# Reading an antibody interface with a UPF0231 family protein

The target is the UPF0231 family protein from Neptunomonas concharum: MGVEYEFTFDQYEQPLARFDMGSEAFSPWFTDECNTPLKAKQLLEVITQLEQKQRQAFTLIGTEYKLSINQQGAEVSALNLEDEFSDELPEGTNPYDAELQAGCGLEDFKEALTSWLAFLTNH

The starting antibody Fv, with VH and VL each numbered sequentially: VH: EVQLVESGGGLIQPGGSLRLSCAASGFTFSVWNMSWVRQAPGKGLEWVSVINIFGGTHYADSVKGRFTISRDNSKNTLYLQMSSLRAEDTAVYYCARLRGLYFDYWGQGTMVTVSS VL: DIQMTQSPFTLSASVGDRVTITCRASQSLKTPVNWYQQKPGKAPKLLIYANSKLASGVPSRFSGSESGTDFTLTISSLQPEDFATYYCQQDYLGRWTFGQGTKVEIK

The predicted pose of the binder on its target:
Amino acid sequence: MGVEYEFTFDQYEQPLARFDMGSEAFSPWFTDECNTPLKAKQLLEVITQLEQKQRQAFTLIGTEYKLSINQQGAEVSALNLEDEFSDELPEGTNPYDAELQAGCGLEDFKEALTSWLAFLTNH
Amino acid sequence: EVQLVESGGGLIQPGGSLRLSCAASGFTFSVWNMSWVRQAPGKGLEWVSVINIFGGTHYADSVKGRFTISRDNSKNTLYLQMSSLRAEDTAVYYCARLRGLYFDYWGQGTMVTVSS
Amino acid sequence: DIQMTQSPFTLSASVGDRVTITCRASQSLKTPVNWYQQKPGKAPKLLIYANSKLASGVPSRFSGSESGTDFTLTISSLQPEDFATYYCQQDYLGRWTFGQGTKVEIK
């Protein structure tokens, strides 16, 4: 299952990643947390190690988001936003809002990350 | 094979400063999150700090503002700068590698003693 | 913040006994628990990760399980080399917490 995204610039001419509905949590993670070519290259090496089965999993706890990667896929989820709104979920509580979590297959994540690196290095 | 070798421990007076080092080998250091975990004599394990591959850091409340974790990927070395040391900081300090959210390799530790 | 309460603190058992160590989280975080073994004078060693998966080289007499906020390490038939202290560990929001430890002494 592919993810749809566009890489562009915000009103201050800073790189901006924009992911479609259902993958929206990747937008701030790419934009704000994986925001340099070096960071993207480090993660591509992690993905290589996962593909070669030199490791089974990787977790990155950032400032706003947690990224989890394994041989099957990648998932990003917000760290602290849900503590503030725990009382606002009166019915069946869902610890993950659609804007607070996103996931995709490992190949799709690798393609997005590769495209992001190219975008960051060509502007 | 993975190796983690701590150094820099010793005897220091309260209020003093000390820098620990951990030399890493046998793996691609720059793409692994790293951590310090300590153990006071006769006591259990206490997580101290983590640094991720992007340089982001997290600290236990007991050391925030006094300890700084850092890494030099060109030297395959993890550091812990400790300042404003207290008697309760007396411990063996272990360097540990994070696989996901658990510690899969540990060094043998370096002893820090904070005493008058 | 999460508290991990291990029980018992000390356990005396004979070779061949079945040994059970329990780790209780103060609330359910739905994050896995990991277990470490530490022999006297040595660094800790990963034993079990993700509640129940054995680390490389760990004998099959070790097993882990979870039920709600209770996490259990079991040694099905205690061996002389299992004399050690065992720690559970969990993470939450960029923080890592260990249980207090359980010392297993062989009678």

All structures and outcomes here are computed predictions, and none has been tested by experiment.

## CDR-H2 and CDR-H1

The starting Fv is our reference, the design to beat, and the first swap is VH asparagine 52 to leucine. Here's what it does to this binder: it sharply lowers predicted affinity.

VH Asn52 rests against target Leu60 and hydrogen bonds to the backbone of target Ile61. With leucine, the antibody has no reliably predicted position on the target. Leucine is similar in size, but its side chain cannot hydrogen bond, which suggests that this target strand needs a polar partner.

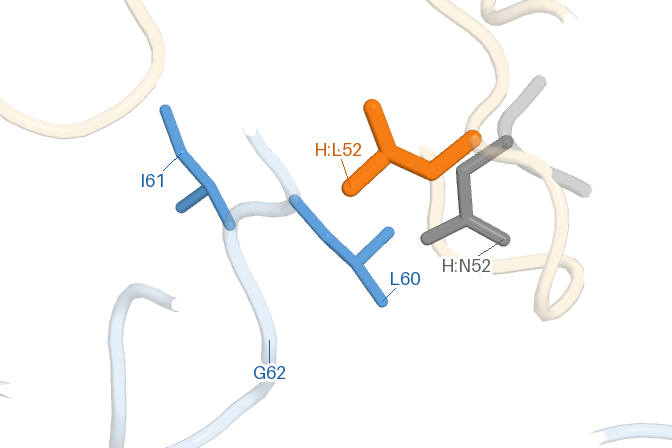
VH asparagine 52 to leucine, with the old side chain in gray, the new one in orange, and target Leu60, Ile61 and Gly62 in blue. Only one of the repeated predictions is pictured each time, with dashes for its possible hydrogen bonds; the text counts only contacts that most of the models share.

The next design swaps VH valine 31 to asparagine. Relative to the reference, it is predicted to bind far worse.

VH Val31 lies against Gln42, Glu45 and Val46 on a target helix. Asparagine keeps the Val46 contact and a backbone hydrogen bond to target Arg55, but trades Gln42 and Glu45 for target Gln49. A compact nonpolar group seems to fit this helix better, and a new hydrogen bond from VH His58 to the target Gly62 backbone does not compensate.

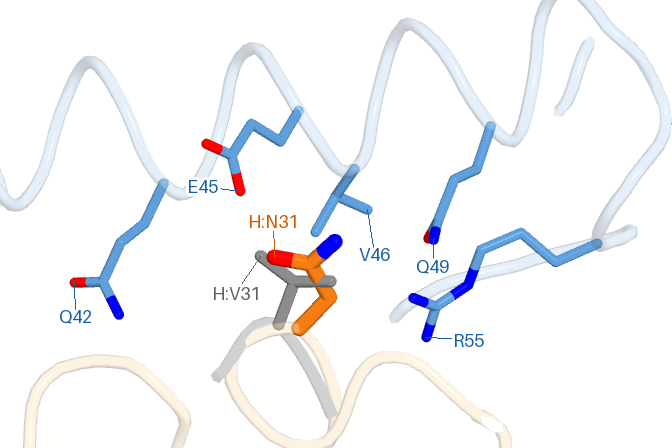
VH valine 31 to asparagine, beside target Gln42, Glu45, Val46, Gln49 and Arg55.

Now pair VH asparagine 52 to arginine with VL tyrosine 92 to phenylalanine. For the modelled complex, this is a strongly affinity-reducing change.

No dependable binding arrangement emerges. VL Tyr92 only grazes target Asp83 in the reference, whereas VH Asn52 bonds to the target backbone. The long arginine is therefore the likelier cause, though the swaps are not tested separately.

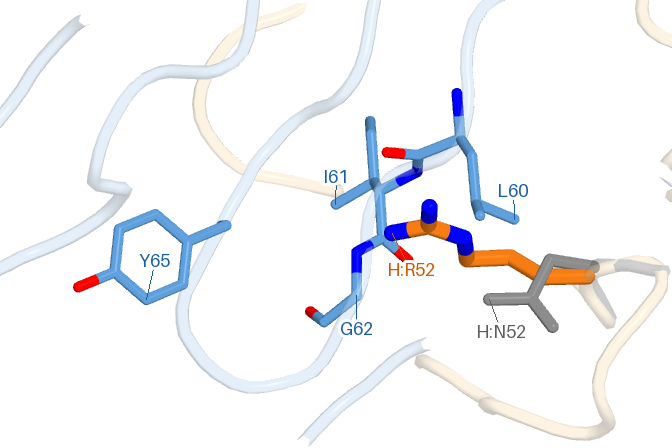
VH asparagine 52 to arginine, laid onto the reference pose near target Leu60, Ile61, Gly62 and Tyr65.

## CDR-H3 and the neighbouring VH loops

Consider VH leucine 101 to alanine. The sequence containing this swap is predicted to bind more loosely.

VH Leu101 covers target Thr59 and Ile61. Alanine makes no lasting contact, and VL Trp96 also loses its hold on Ile61. Hydrogen bonds appear from VH Arg99 to the target Gln54 backbone and from VL Tyr49 to target Gln56, but they apparently cannot replace the nonpolar packing.

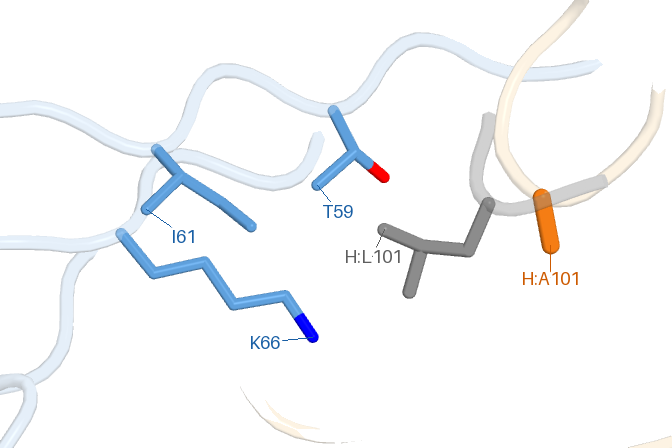
VH leucine 101 to alanine, with target Thr59, Ile61 and Lys66.

Another design combines VH serine 30 to arginine with VH phenylalanine 54 to isoleucine. With both in place, the target is predicted to be engaged far worse than by the reference.

VH Ser30 bonds to target Gln42 through its backbone, which arginine could in principle also do. VH Phe54 nestles among target Glu33, Cys34, Lys39, Leu43 and Leu60, a pocket that isoleucine may fill poorly. The variant cannot be placed with confidence, however, and either swap could be responsible.

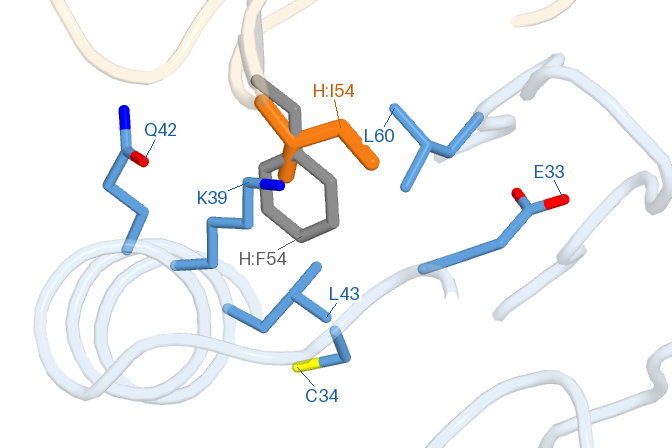
VH phenylalanine 54 to isoleucine, laid onto the reference pose among target Glu33, Cys34, Lys39, Leu43 and Leu60.

Take VH threonine 28 to serine. Here's what the swap does: it leaves predicted affinity about the same.

Threonine just brushes target Gln49, while serine hydrogen bonds to target Glu45. A bond at the rim of an interface competes with water, which may explain why it brings no clear gain. The reference keeps threonine.

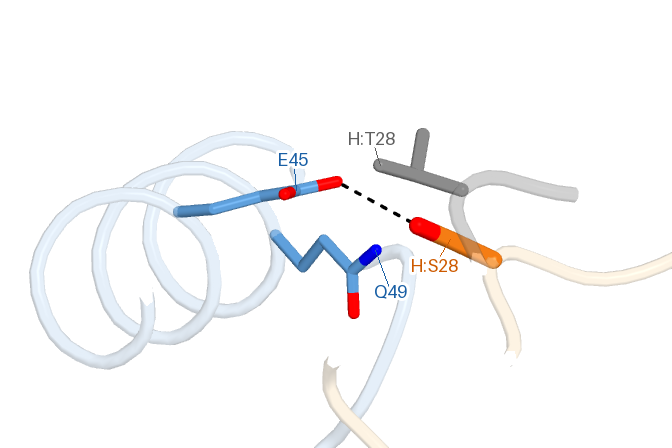
VH threonine 28 to serine, near target Glu45 and Gln49.

Next come VH isoleucine 53 to tyrosine and VH leucine 101 to valine. Relative to the reference, the pair is expected to bind much more weakly.

VH Ile53 leans on target Phe58 while its backbone bonds to target Gln42. Tyrosine may crowd that spot, and valine at VH 101 may fall short of target Thr59 and Ile61, as alanine does. Without a trustworthy structure for the variant, both ideas remain guesses.

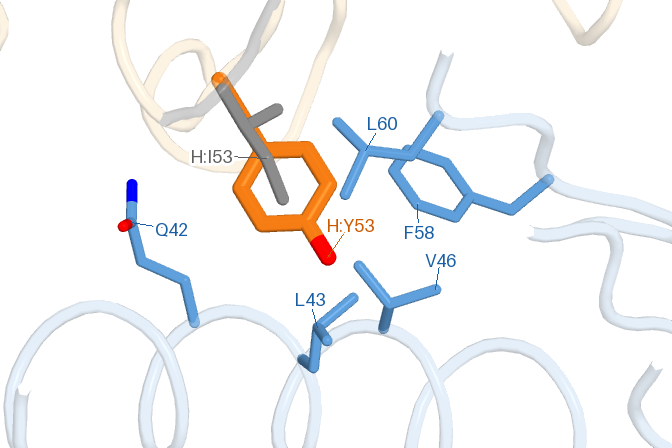
VH isoleucine 53 to tyrosine, laid onto the reference pose beside target Gln42, Leu43, Val46, Phe58 and Leu60.

## CDR-L3 and the target loop

On the other chain, we have VL leucine 93 to phenylalanine. For the binder in complex with the target, this is computed to be an affinity-reducing change.

Leucine touches target Leu79, and phenylalanine touches both Leu79 and Asn80. The contacts do not explain the decline, but they do show that touching more residues need not improve a design.

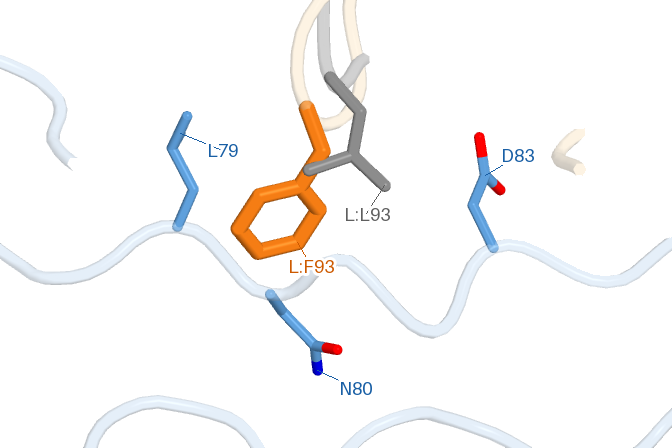
VL leucine 93 to phenylalanine, with target Leu79, Asn80 and Asp83.

## CDR-H2 along the target strand

This design joins VH glycine 56 to asparagine with VH histidine 58 to phenylalanine. The sequence containing them is predicted to bind more tightly, and it becomes the reference, carrying both swaps forward.

VH Gly56 has no stable contact, whereas asparagine reaches target Gly62. At VH 58, phenylalanine keeps histidine's packing against target Ile61 but gives up the hydrogen bond to its backbone. The gain could come from the added reach, the more hydrophobic ring, or both.

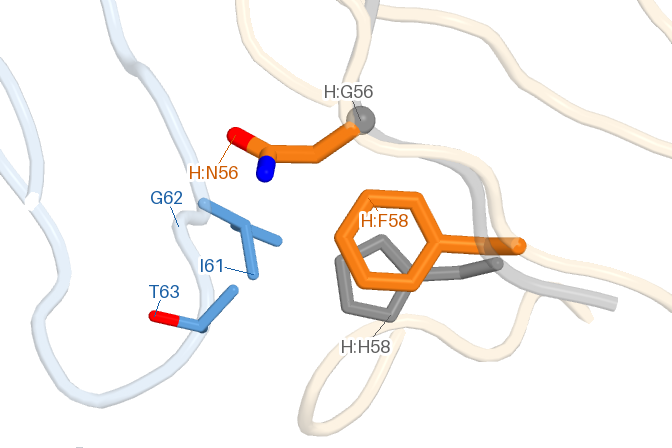
VH glycine 56 to asparagine and VH histidine 58 to phenylalanine, beside target Ile61, Gly62 and Thr63.

In the same loop, take VH isoleucine 53 to asparagine and VH phenylalanine 54 to tryptophan. With these in place, predicted engagement is far worse than for the new reference.

There, VH Ile53 contacts target Gln42 and Phe58, and VH Phe54 occupies its pocket. The variant finds no convincing position. Asparagine may be too polar for the first site, or tryptophan too large for the second.

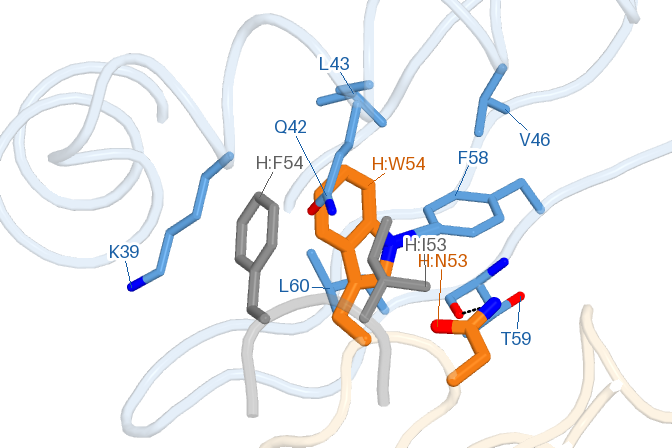
VH isoleucine 53 to asparagine and VH phenylalanine 54 to tryptophan, among target Lys39, Gln42, Leu43, Phe58 and Leu60.

Now swap VH phenylalanine 58 to tryptophan. Here's its effect on the binder: predicted affinity falls steeply.

Tryptophan still meets target Ile61, but VH Asn56 loses contact with target Gly62. The bigger ring plausibly displaces its neighbour, so always look beyond the swapped residue.

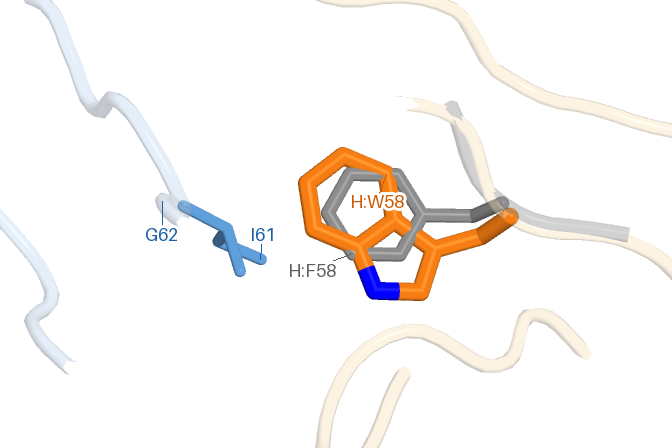
VH phenylalanine 58 to tryptophan, with target Ile61 and Gly62.

## CDR-L3, CDR-H1 and the CDR-H2 pocket contact

The next swap is VL tyrosine 92 to asparagine. Relative to the reference, it is expected to bind about the same.

Tyrosine only skims target Glu82 and Asp83, and asparagine makes no persistent contact. In this setting there seems to be little to lose. Tyrosine stays in the reference.

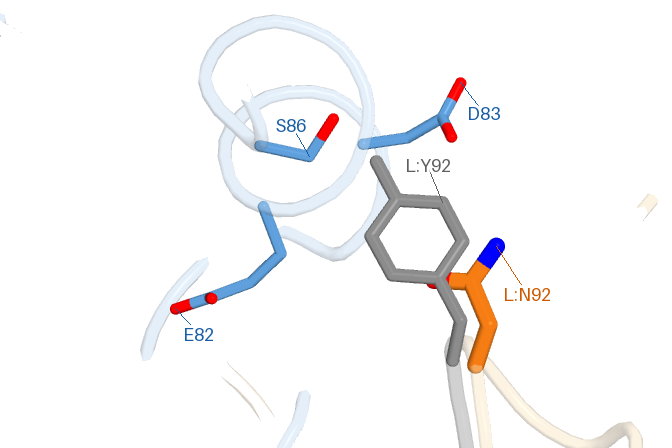
VL tyrosine 92 to asparagine, near target Glu82, Asp83 and Ser86.

Consider VH asparagine 33 to arginine together with VH phenylalanine 54 to valine. For the complex, this change is predicted to reduce affinity greatly.

The variant's placement is uncertain, so we reason from the old contacts. Arginine may disrupt the hydrogen bond from VH Asn33 to the target Thr59 backbone, and valine may underfill the pocket around VH Phe54. Every design replacing that phenylalanine fares badly, but each carries a second swap.

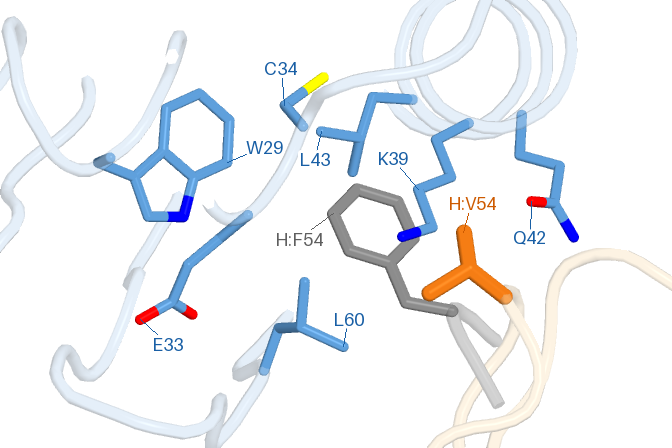
VH phenylalanine 54 to valine, laid onto the reference pose among target Trp29, Glu33, Cys34, Lys39, Leu43 and Leu60.

VL leucine 93 to phenylalanine now returns on the updated reference. The sequence containing it binds more loosely in the prediction.

Leucine here lies against target Glu82 and Asp83, while phenylalanine again settles on target Leu79 and Asn80. The same outcome in both backgrounds suggests that the rigid ring suits this surface less well than leucine.

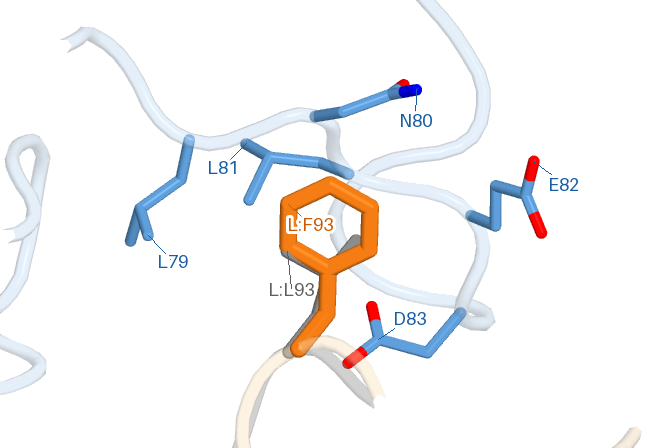
VL leucine 93 to phenylalanine, alongside target Leu79 through Asp83.

Another design swaps VH valine 31 to tryptophan. With tryptophan in place, the target is expected to be engaged far worse than by the reference.

Valine's fit against target Gln42, Glu45 and Val46 gives way to a complex with no well-defined arrangement. Tryptophan is probably too bulky. Together with the asparagine result, this suggests that both size and polarity matter here.

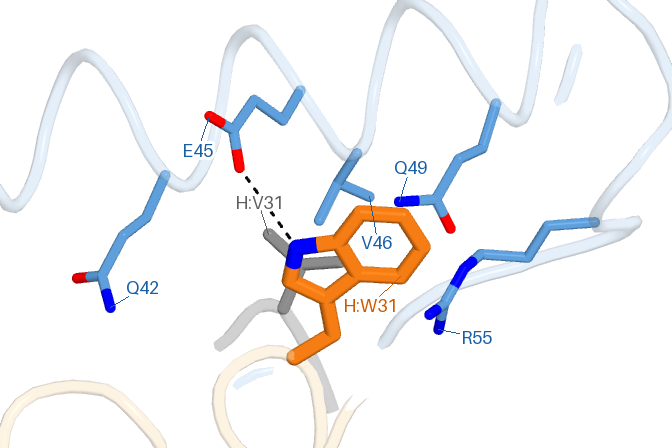
VH valine 31 to tryptophan, beside target Gln42, Glu45, Val46, Gln49 and Arg55.

## The target strand from CDR-H2 to CDR-H3

Take VH phenylalanine 58 to serine. Here's what it does to this binder: it keeps predicted affinity roughly unchanged, and the reference retains phenylalanine.

Serine loses the packing against target Ile61, while VH Arg99 gains a hydrogen bond to the target Gln54 backbone. The ring thus appears dispensable. That hints at VH Asn56 as the source of the earlier gain, although the new bond could be masking a loss.

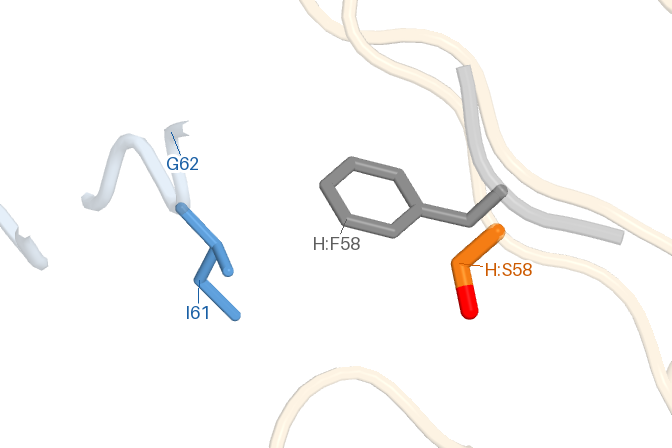
VH phenylalanine 58 to serine, with target Ile61 and Gly62.

In CDR-H3, the swap is VH glycine 100 to aspartate. Relative to the reference, it is predicted to bind better, and it is kept.

Glycine hardly reaches target Thr59. Aspartate hydrogen bonds to both the side chain and backbone of that residue and rests against target Ala57. Its carboxylate can accept bonds from a hydroxyl and a backbone NH, which likely helps secure the strand. Elsewhere, VH Asn33 gains contact with target Phe58, VH Arg99 bonds to the target Gln54 backbone, and VL Tyr92 meets target Glu84.

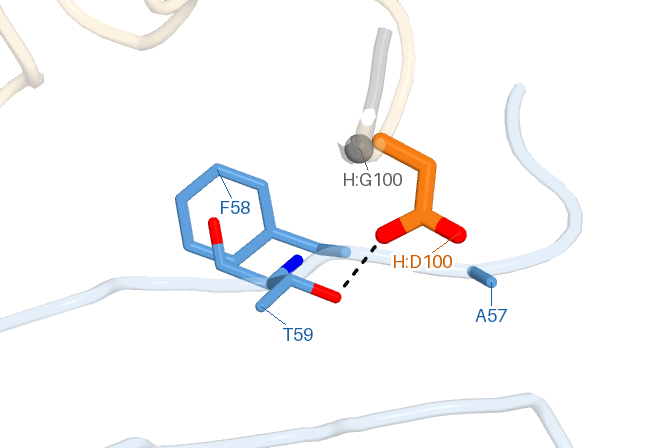
VH glycine 100 to aspartate, with target Ala57, Phe58 and Thr59.

## The whole interface

The best design carries VH glycine 56 to asparagine, VH histidine 58 to phenylalanine and VH glycine 100 to aspartate. It is predicted to bind far better than the start, with a confidently modelled interface.

Its sequence is: VH: EVQLVESGGGLIQPGGSLRLSCAASGFTFSVWNMSWVRQAPGKGLEWVSVINIFGNTFYADSVKGRFTISRDNSKNTLYLQMSSLRAEDTAVYYCARLRDLYFDYWGQGTMVTVSS VL: DIQMTQSPFTLSASVGDRVTITCRASQSLKTPVNWYQQKPGKAPKLLIYANSKLASGVPSRFSGSESGTDFTLTISSLQPEDFATYYCQQDYLGRWTFGQGTKVEIK

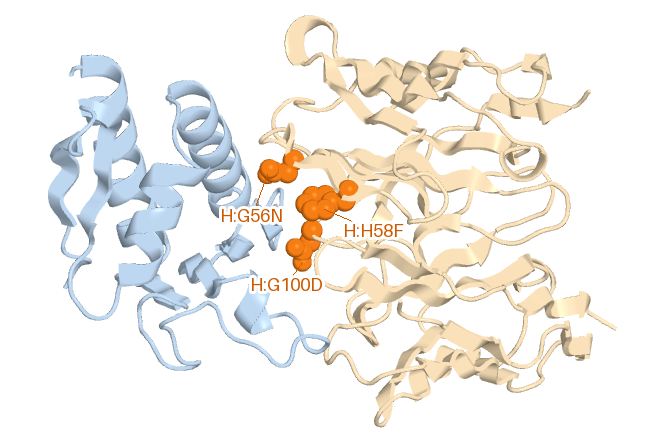
The final complex, with the target in pale blue, the binder in pale orange, and side chains that differ from the start as orange spheres.

The predictions favor short polar side chains along the target backbone from Thr59 to Gly62. VH Asn33, Asn52 and Asp100 supply hydrogen bonds, and VH Asn56 extends the contact. Around them, the favored packing is nonpolar and closely sized: compact VH Val31 on the helix, and VH Leu101 long enough to reach the strand. VH Ile53 and Phe54 also look worth preserving, though that evidence comes only from paired swaps.

On VL, leucine is favored over phenylalanine at 93. VL Tyr92 finishes with packing and hydrogen bonds along target Asp83 to Phe85, and VL Gln27 and Leu29 also touch Phe85, but the value of these final contacts is untested. Serine is tolerated at VH 28 and VH 58.

The predictions argue against tryptophan at VH 31 or 58, asparagine at VH 31, leucine at VH 52 and alanine at VH 101. They favor keeping the snug contacts intact and adding short polar side chains where a binder glycine leaves room beside the target strand.